# Nanobody mutations against an RNA-binding S4 domain-containing protein

Target, from Candidatus Kaiserbacteria: MEFPLRINKYLAETGISTRRGADVLIAKGIVFVNGKKATIGQMVAKTDNVEVRTSKQAAPTEYTYIAYHKPAGELTFGGSEETERDLLMRLEKEYKVTGLTPVGRLEKANAGLILLTNDGRVTRKLFAAEAEFDREYLVTVDKRMFGAVYAQLERGMKIEREKTKPAKVERIDSKTFRFTIQEGKKHQVKRMLAACGYQIMKLVRLRVATVSLGKMKPGQFRVLKGAELTEFLEALSIK

Starting nanobody, numbered sequentially: QVQLVESGGGLVQPGRSLRLSCAASGYTVRFGELAWYRQAPGKQRELVASIVAFDITKYADSVKGRFTISRDNGKNTVYLQMNSLKPEDTAVYYCNVDADEYWGQGTQVTVSS

This is the structural model for those sequences.
């Protein structure tokens, strides 16, 4: 079966209906692609989720958005398993939701904000190649920083033949600073510091877009609600 | 311990297909940020394809439309389907999770008549 293809052909080839019958199902509004009602003539990609809702089924899970403070030294929910799976299972049970997954990753050695959600629109927006969402870090380096280095980080530099975007630096002490970038490339903070001759000793992600760690300690989490959730979704242009 | 084992490489003629596999242990592929990289002799390692949650993918321009990254969460395995192979695709292909954190040993793909 070659993709993309028309949805009525998809339904016929998967045995759900005939092609004529598929158009009838679509016209009745009971065929869904990725959670939205299908239209006659709609094309289906290989990765699309096609569903026919012919009886009272559980509605799509309510979307849930969780901020989690990943401890340093642990994998982002991918590790050796029982404690990490237990956390996700506990969260899904506690909030009565399914499909929670991390949005973005942190290296094992690093700590800080990880978002969890069952809303794929959030994941897609934050990982889009052209997305310009803030990512703020607390960075500790191996030796004293100087004003010229801070200025260079803010102006940008060439990494692999590409100039980094302007960034913001807030000095904390001689080896520690807050660093806000709008780059989606992996290891970008590490690469920028290495280009300036510095090794990162500690890296904590403080904020993604409008969501901050706040007062959460490592291992803690909170559900995004109210104005915080509204602001986050608006920043991503979701609803 | 996270371990990644690549397989499926080999020698093929131009225009043919190969499917690479990366079996993971000590790591849950469902939650991962997973990638295939390649390195040709004398060249820098480059990203080929990546996949994250909700099967959101990215591809290098040189492989778009020819390669497809996918995963099977039940088998804890990541795949790279490589169609319409060209001599320029000749390289060692590496599976990677969590960026540079974990790498497989690599599998050789050679496209030659």
């Amino acid at each position: 079966m070659e993709f993309p293809l028309r949805i009525n052909k998809y339904l016929a080839e998967t045995g759900i209906s005939t092609r004529r019958g598929a158009d009838v199902l679509i016209a009745k509004g009971i065929v869904f692609v990725n959670g939205k009602k299908a239209t006659i003539g709609q094309m289906v990609a290989k990765t699309d989720n096609v569903e026919v809702r012919t009886s009272k089924q559980a509605a799509p899970t309510e979307y849930t958005y969780i901020a989690y403070h990943k401890p340093a030294g642990e994998l982002t929910f991918g590790g050796s398993e029982e404690t990490e799976r237990d956390l996700l299972m506990r969260l899904e049970k506690e909030y009565k939701v399914t499909g929670l997954t991390p949005v973005g990753r942190l290296e094992k050695a690093n700590a800080g904000l990880i978002l969890l959600t069952n809303d794929g629109r959030v994941t897609r927006k934050l990982f889009a190649a052209e997305a310009e969402f803030d990512r703020e870090y607390l960075v500790t380096v191996d030796k004293r920083m100087f004003g010229a280095v801070y200025a260079q980080l803010e102006r940008g530099m060439k990494i692999e033949r590409e100039k980094t975007k302007p960034a913001k630096v807030e000095r904390i002490d001689s080896k520690t600073f807050r660093f806000t970038i709008q780059e989606g490339k992996k290891h970008q903070v590490k690469r920028m510091l290495a280009a300036c001759g510095y090794q990162i000793m500690k890296l904590v992600r403080l904020r993604v877009a409008t969501v901050s760690l706040g007062k959460m300690k490592p291992g803690q989490f909170r559900v995004l609600k109210g104005a915080e959730l509204t602001e986050f979704l608006e920043a991503l242009s979701i609803k | 311990q996270v371990q990644l084992v690549e397989s499926g490489g080999g020698l093929v003629q131009p225009g043919r297909s190969l499917r690479l596999s990366c079996a993971a242990s000590g790591y849950t592929v469902r939650f991962g940020e997973l990638a295939w990289y390649r390195q040709a002799p004398g060249k820098q390692r480059e990203l080929v394809a990546s996949i994250v949650a909700f099967d959101i993918t990215k591809y290098a321009d040189s492989v778009k439309g020819r390669f497809t990254i996918s995963r099977d969460n039940g088998k804890n395995t990541v795949y790279l389907q490589m169609n319409s192979l060209k001599p320029e695709d000749t390289a060692v292909y590496y599976c990677n999770v969590d960026a540079d954190e974990y790498w497989g040993q690599g599998t050789q793909v050679t496209v030659s008549s």

All structures and binding effects here, however plausible, are computed rather than measured.

## Candidate 1

What do G26V and F54N do to the starting design, the first template?

Result: They are predicted to weaken binding greatly, leaving no reliable pose. In the template, CDR1's Gly26 only grazes the target, while CDR2's Phe54 lies against target Asn118, Asp119, Gly120 and Thr123. A small, polar asparagine probably cannot replace that broad ring.

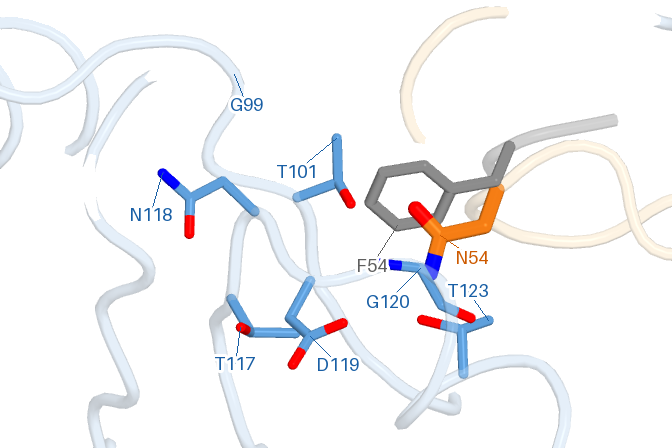
F54N overlaid on the template pose near target Asn118 and Thr123, with the old side chain gray, the new orange and target residues blue. Only one of the repeated predictions is pictured each time, with dashes for its possible hydrogen bonds; a bond that most other predictions lack is treated as absent in the text.

## Candidate 2

How does the template respond to I56D and D100A?

Result: Much weaker binding is predicted, with no dependable placement. CDR2's Ile56 normally rests on target Thr123 and Arg124, and CDR3's Asp100 on target His187. Aspartate at 56 may sacrifice useful nonpolar contact, though either mutation could be responsible.

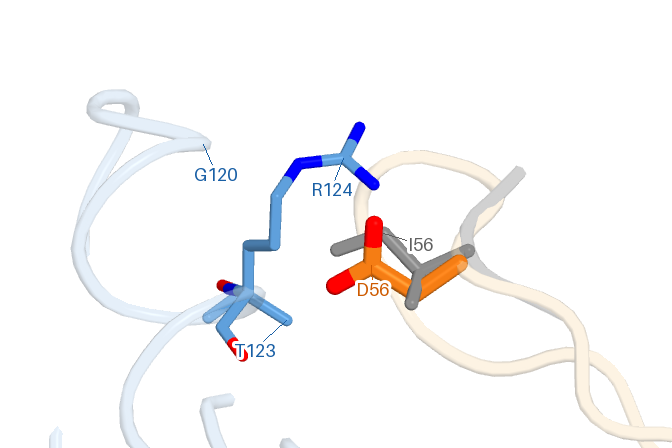
I56D overlaid beside target Thr123 and Arg124.

## Candidate 3

What follows from G32K and A53D?

Result: The pair is predicted to be harmful. Binder position 32 trades a faint contact with target Arg105 for one with Glu84, while position 53 stays against target Thr101. The pose shifts, costing binder Tyr27 and Thr28 their contacts with target Gly78, and Tyr27 its hydrogen bond to Arg105. The added bulk and charge may displace CDR1.

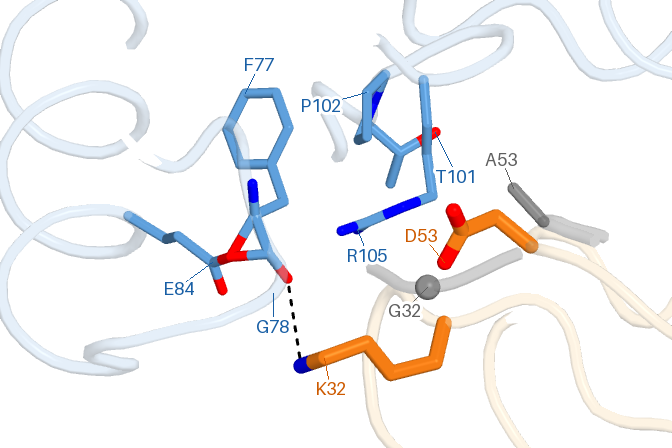
A53D and G32K with target Glu84, Thr101 and Arg105.

## Candidate 4

What happens with F54G and D100G?

Result: This candidate is predicted to bind far more weakly and cannot be placed with confidence. Glycine removes the side chains that meet the target's Asn118–Thr123 patch and His187. Lost surface contact and looser loops could both contribute.

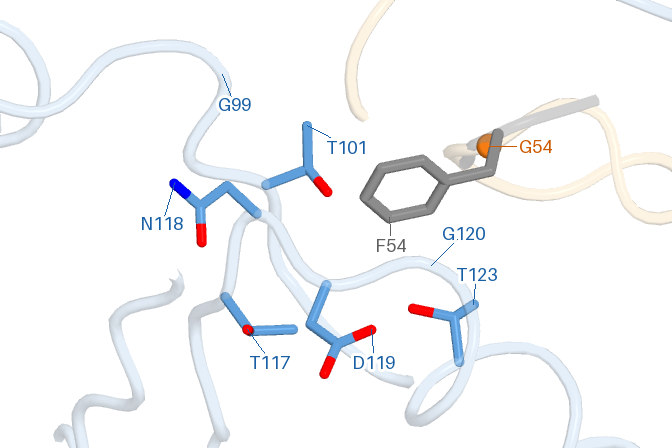
F54G overlaid near target Asn118, Gly120 and Thr123.

## Candidate 5

How do R30M and F54L compare with the template?

Result: They are predicted to be very harmful, and the pose becomes uncertain. Binder Arg30 merely brushes target Gly99, so suspicion falls on position 54. Leucine is hydrophobic, but may lack the flat face needed against target Gly120 and its neighbors.

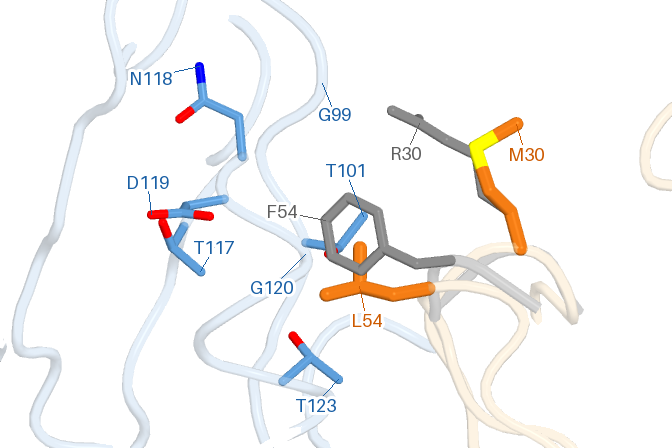
F54L and R30M overlaid near target Gly99, Gly120 and Thr123.

## Candidate 6

What is the effect of I56Y with D100G?

Result: The combination is predicted to weaken binding. Binder Tyr56 keeps target Thr123 and Arg124, reaches Phe127 and hydrogen-bonds to Gly120's backbone, but binder Gly100 scarcely meets target Lys186 and His187. Binder Glu33 gains a salt bridge to target Arg105, and binder Ala99 a backbone hydrogen bond to target His187.

However, binder Tyr27 and Phe31 lose their hydrogen bonds to target Arg105, which may outweigh the gains. Since a pose survives D100G here, F54G looks the likelier cause of candidate 4's larger loss.

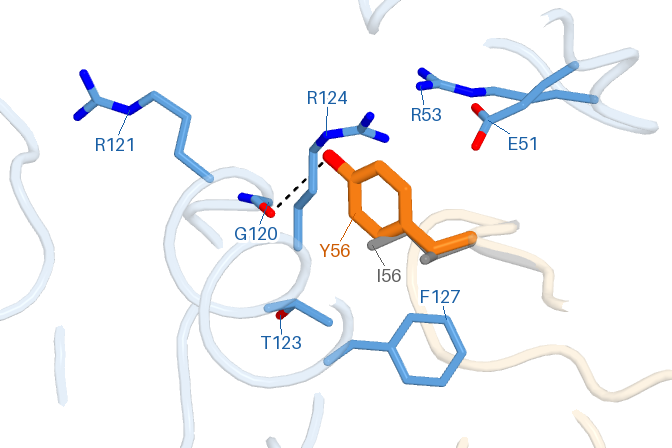
I56Y with target Gly120, Thr123, Arg124 and Phe127, the template laid onto the new pose.

## Candidate 7

What do F31I and F54L bring?

Result: A large predicted loss of binding, with no trustworthy pose. CDR1's Phe31 ordinarily nestles among target Phe77, Leu88, Thr101 and Pro102, its backbone hydrogen-bonded to Arg105. Branched isoleucine may fit poorly there, but F54L, shared with candidate 5, could suffice to explain the outcome.

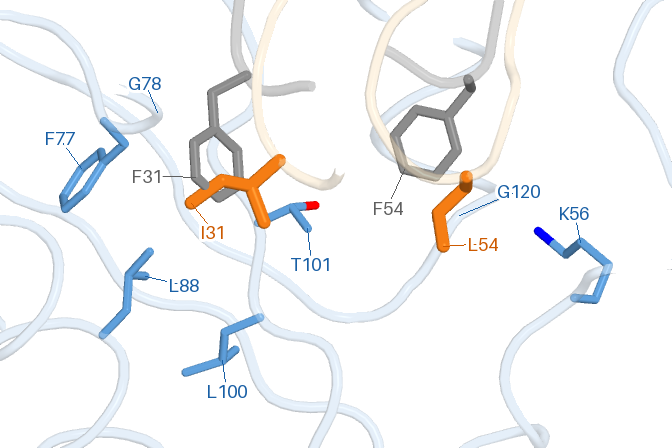
F31I and F54L with target Phe77, Leu88, Thr101 and Gly120.

## Candidate 8

How do V52P and F54S fare?

Result: They are predicted to weaken binding sharply, and no clear pose emerges. The template's Val52 leans on target Phe127. Proline may distort CDR2, while serine at 54 offers little of the ring's surface.

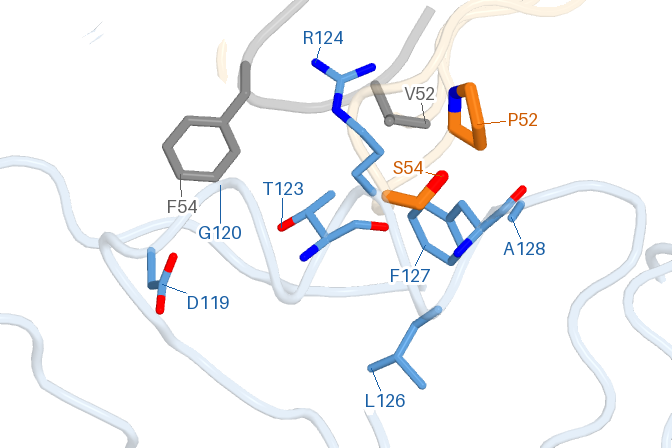
F54S and V52P overlaid near target Gly120, Thr123 and Phe127.

## Candidate 9

What changes with F31Y and F54G?

Result: The nanobody is predicted to bind much more weakly, its position unresolved. Tyrosine at 31 would bring a hydroxyl into the largely nonpolar site by target Phe77 and Leu88. Its effect cannot be separated from the removal of binder Phe54.

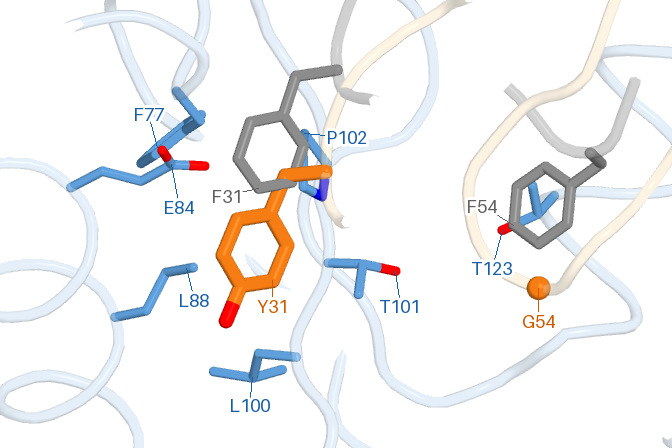
F31Y and F54G with target Phe77, Leu88, Pro102 and Thr123.

## Candidate 10

What comes of E33I and D98G?

Result: These mutations are predicted to be severely harmful, leaving the pose in doubt. In the template, CDR1's Glu33 forms a salt bridge with target Lys186, and CDR3's Asp98 with target Arg105. Removing both acids probably deprives this positive patch of its partners.

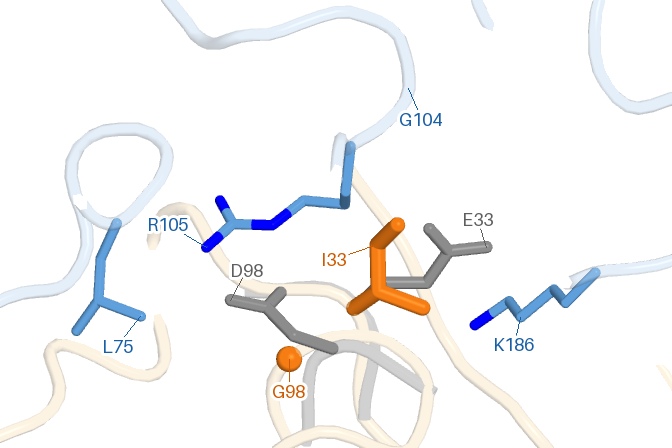
E33I and D98G overlaid near target Arg105 and Lys186.

## Candidate 11

Where do Y27R and F54I lead?

Result: Binding is predicted to weaken substantially, with no convincing pose. Binder Tyr27 normally touches target Gly78 and hydrogen-bonds to Arg105, which an incoming arginine might repel. Isoleucine at 54, like leucine, lacks an aromatic face.

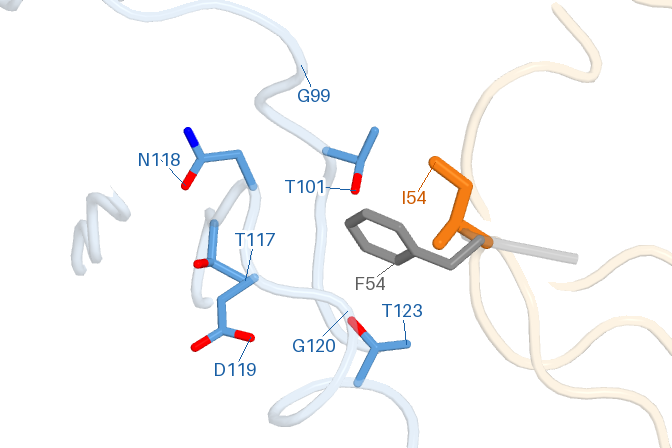
F54I overlaid near target Asn118, Asp119 and Thr123.

## Candidate 12

What about R30K with V52E?

Result: The pair is predicted to be highly harmful and yields no settled placement. R30K preserves the charge of a peripheral residue. V52E seems more suspect, since it puts a carboxylate where valine meets the nonpolar ring of target Phe127.

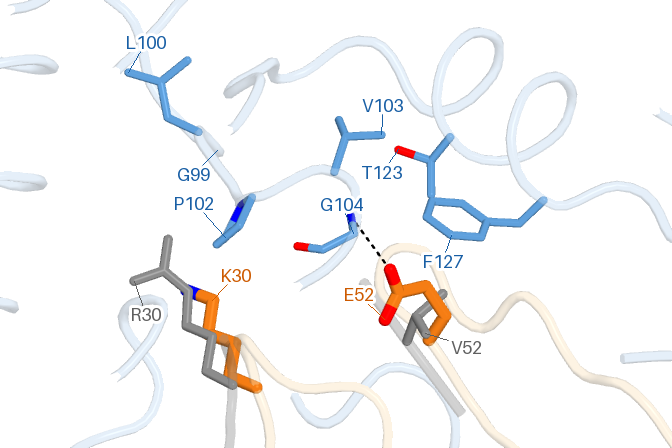
V52E and R30K with target Gly99 and Phe127.

## Candidate 13

How do F31M and A99V affect the template?

Result: They are predicted to strengthen binding. Binder Met31 retains target Phe77, Leu88, Thr101 and the backbone hydrogen bond to Arg105, though not Pro102. Binder position 99 moves from target Lys186 to Arg105 and Glu107, and binder Asp100 gains target Leu75. Flexible methionine may adapt to the hydrophobic site while valine reseats CDR3, but their shares are unknown. This candidate becomes the template.

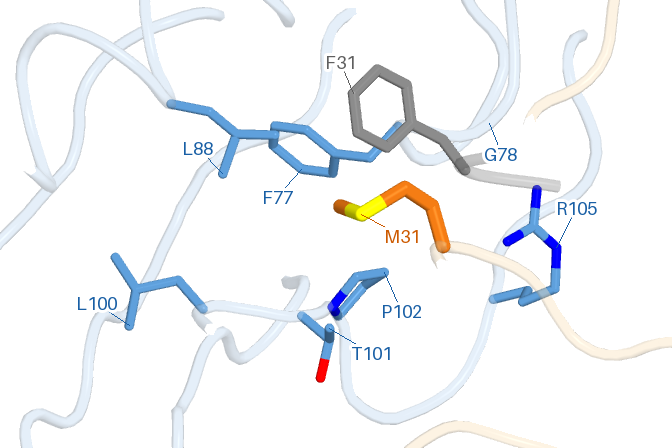
F31M with target Phe77, Leu88, Thr101 and Arg105.

## Candidate 14

What do G26S and D98E do to this template?

Result: The candidate is predicted to bind more tightly. Binder position 26 still only skims target Gly78, Gly79 and Ser80. In the current template, Asp98 pairs with target Lys186. Glu98 keeps that salt bridge, lies against the lysine and adds a backbone hydrogen bond to target Arg105, while binder Asp100 gains target Glu107. The longer acid plausibly helps, though it is not tested alone. Both mutations join the template.

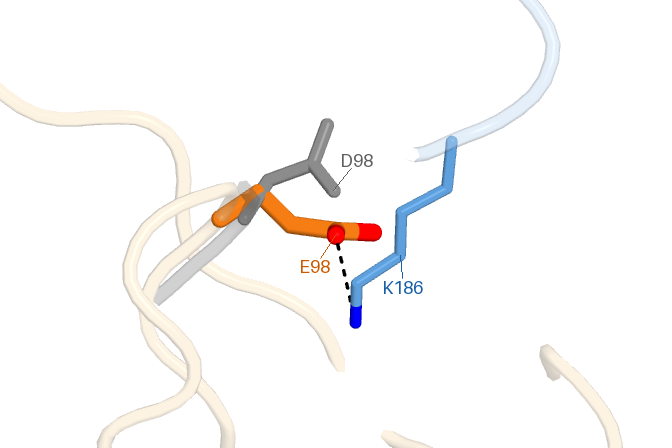
D98E beside target Lys186.

## Candidate 15

What is the outcome of K58I and D100P?

Result: They are predicted to weaken binding drastically, and no pose is credible. CDR2's Lys58 contacts target Phe127, hydrogen-bonds to its backbone and forms a salt bridge with Glu130. Binder Asp100 meets target Leu75, Glu107 and Lys108, hydrogen-bonding to Lys108's backbone. Neither replacement side chain can make these polar links, which probably explains the loss.

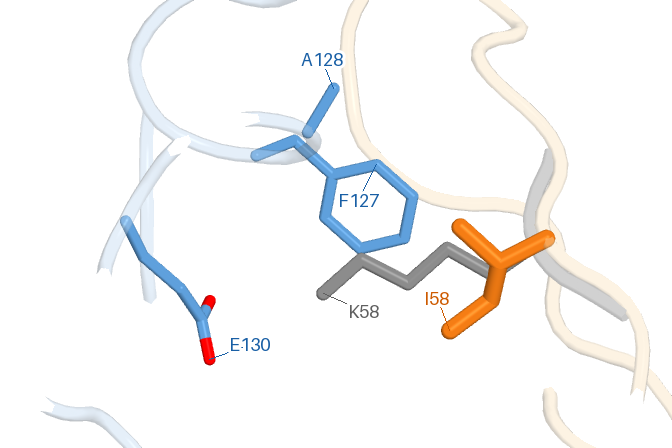
K58I overlaid near target Phe127, Ala128 and Glu130.

## Candidate 16

How do T28S and K58N perform?

Result: Far weaker binding is predicted, without a reliable pose. Binder Thr28 hydrogen-bonds to target Gly78 backbone to backbone, which serine could also do. Asparagine at 58 lacks lysine's reach and charge, so losing the links to target Phe127 and Glu130 is the likelier cause.

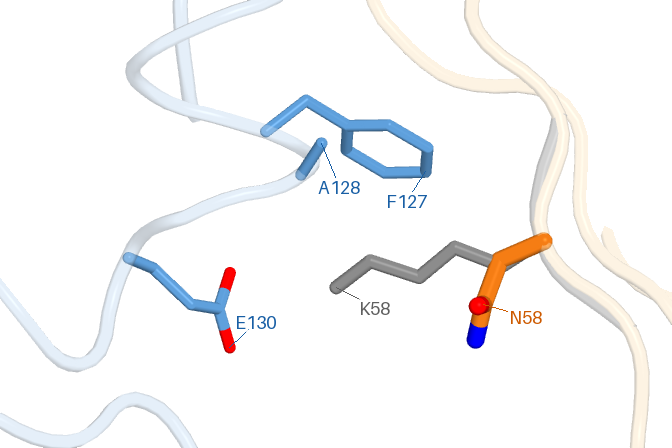
K58N overlaid beside target Phe127 and Glu130.

## The final design

Candidate 14 is the best overall, carrying G26S, F31M, D98E and A99V. It has a confidently modelled interface and is predicted to bind much more tightly than the starting nanobody.

Final sequence: QVQLVESGGGLVQPGRSLRLSCAASSYTVRMGELAWYRQAPGKQRELVASIVAFDITKYADSVKGRFTISRDNGKNTVYLQMNSLKPEDTAVYYCNVEVDEYWGQGTQVTVSS

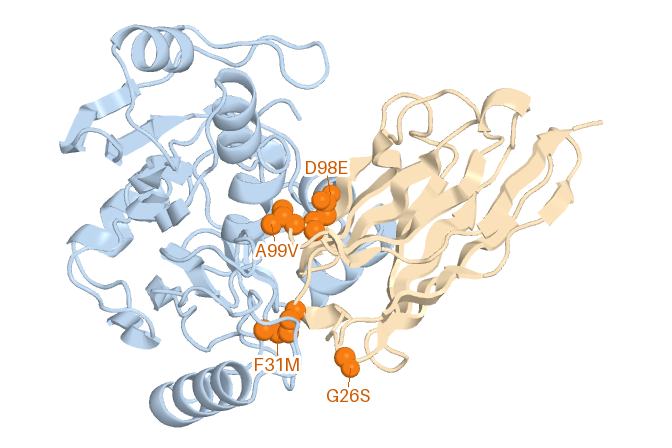
The final complex, with the target pale blue, the binder pale orange and mutated side chains as orange spheres.

## What this target wants

Because every candidate pairs two mutations, preferences at single positions are inferences.

In CDR1, the predictions favor a flexible hydrophobic residue such as Met31 against target Phe77 and Leu88. They also favor preserving the hydrogen bonds from binder Tyr27 and Met31 to target Arg105, and from binder Thr28 to target Gly78.

In CDR2, they favor aromatic Phe54 against the target's Asn118–Thr123 patch, since every candidate replacing it is predicted to bind far more weakly. Small Ala53 suits target Thr101, and nonpolar Val52 and Ile56 suit the surface around target Thr123 and Phe127. Long, positive Lys58 reaches target Glu130.

In CDR3, they favor acids facing the target's basic residues, with binder Glu98 and Glu101 paired to Lys186 and binder Asp100 beside Lys108. Binder Val99 adds compact nonpolar contact with target Leu106 and Glu107.

The predictions argue against replacing binder Phe54 or Lys58, putting acids at 52, 53 or 56, placing proline at 52 or 100, and removing the acids at 33 and 98 together.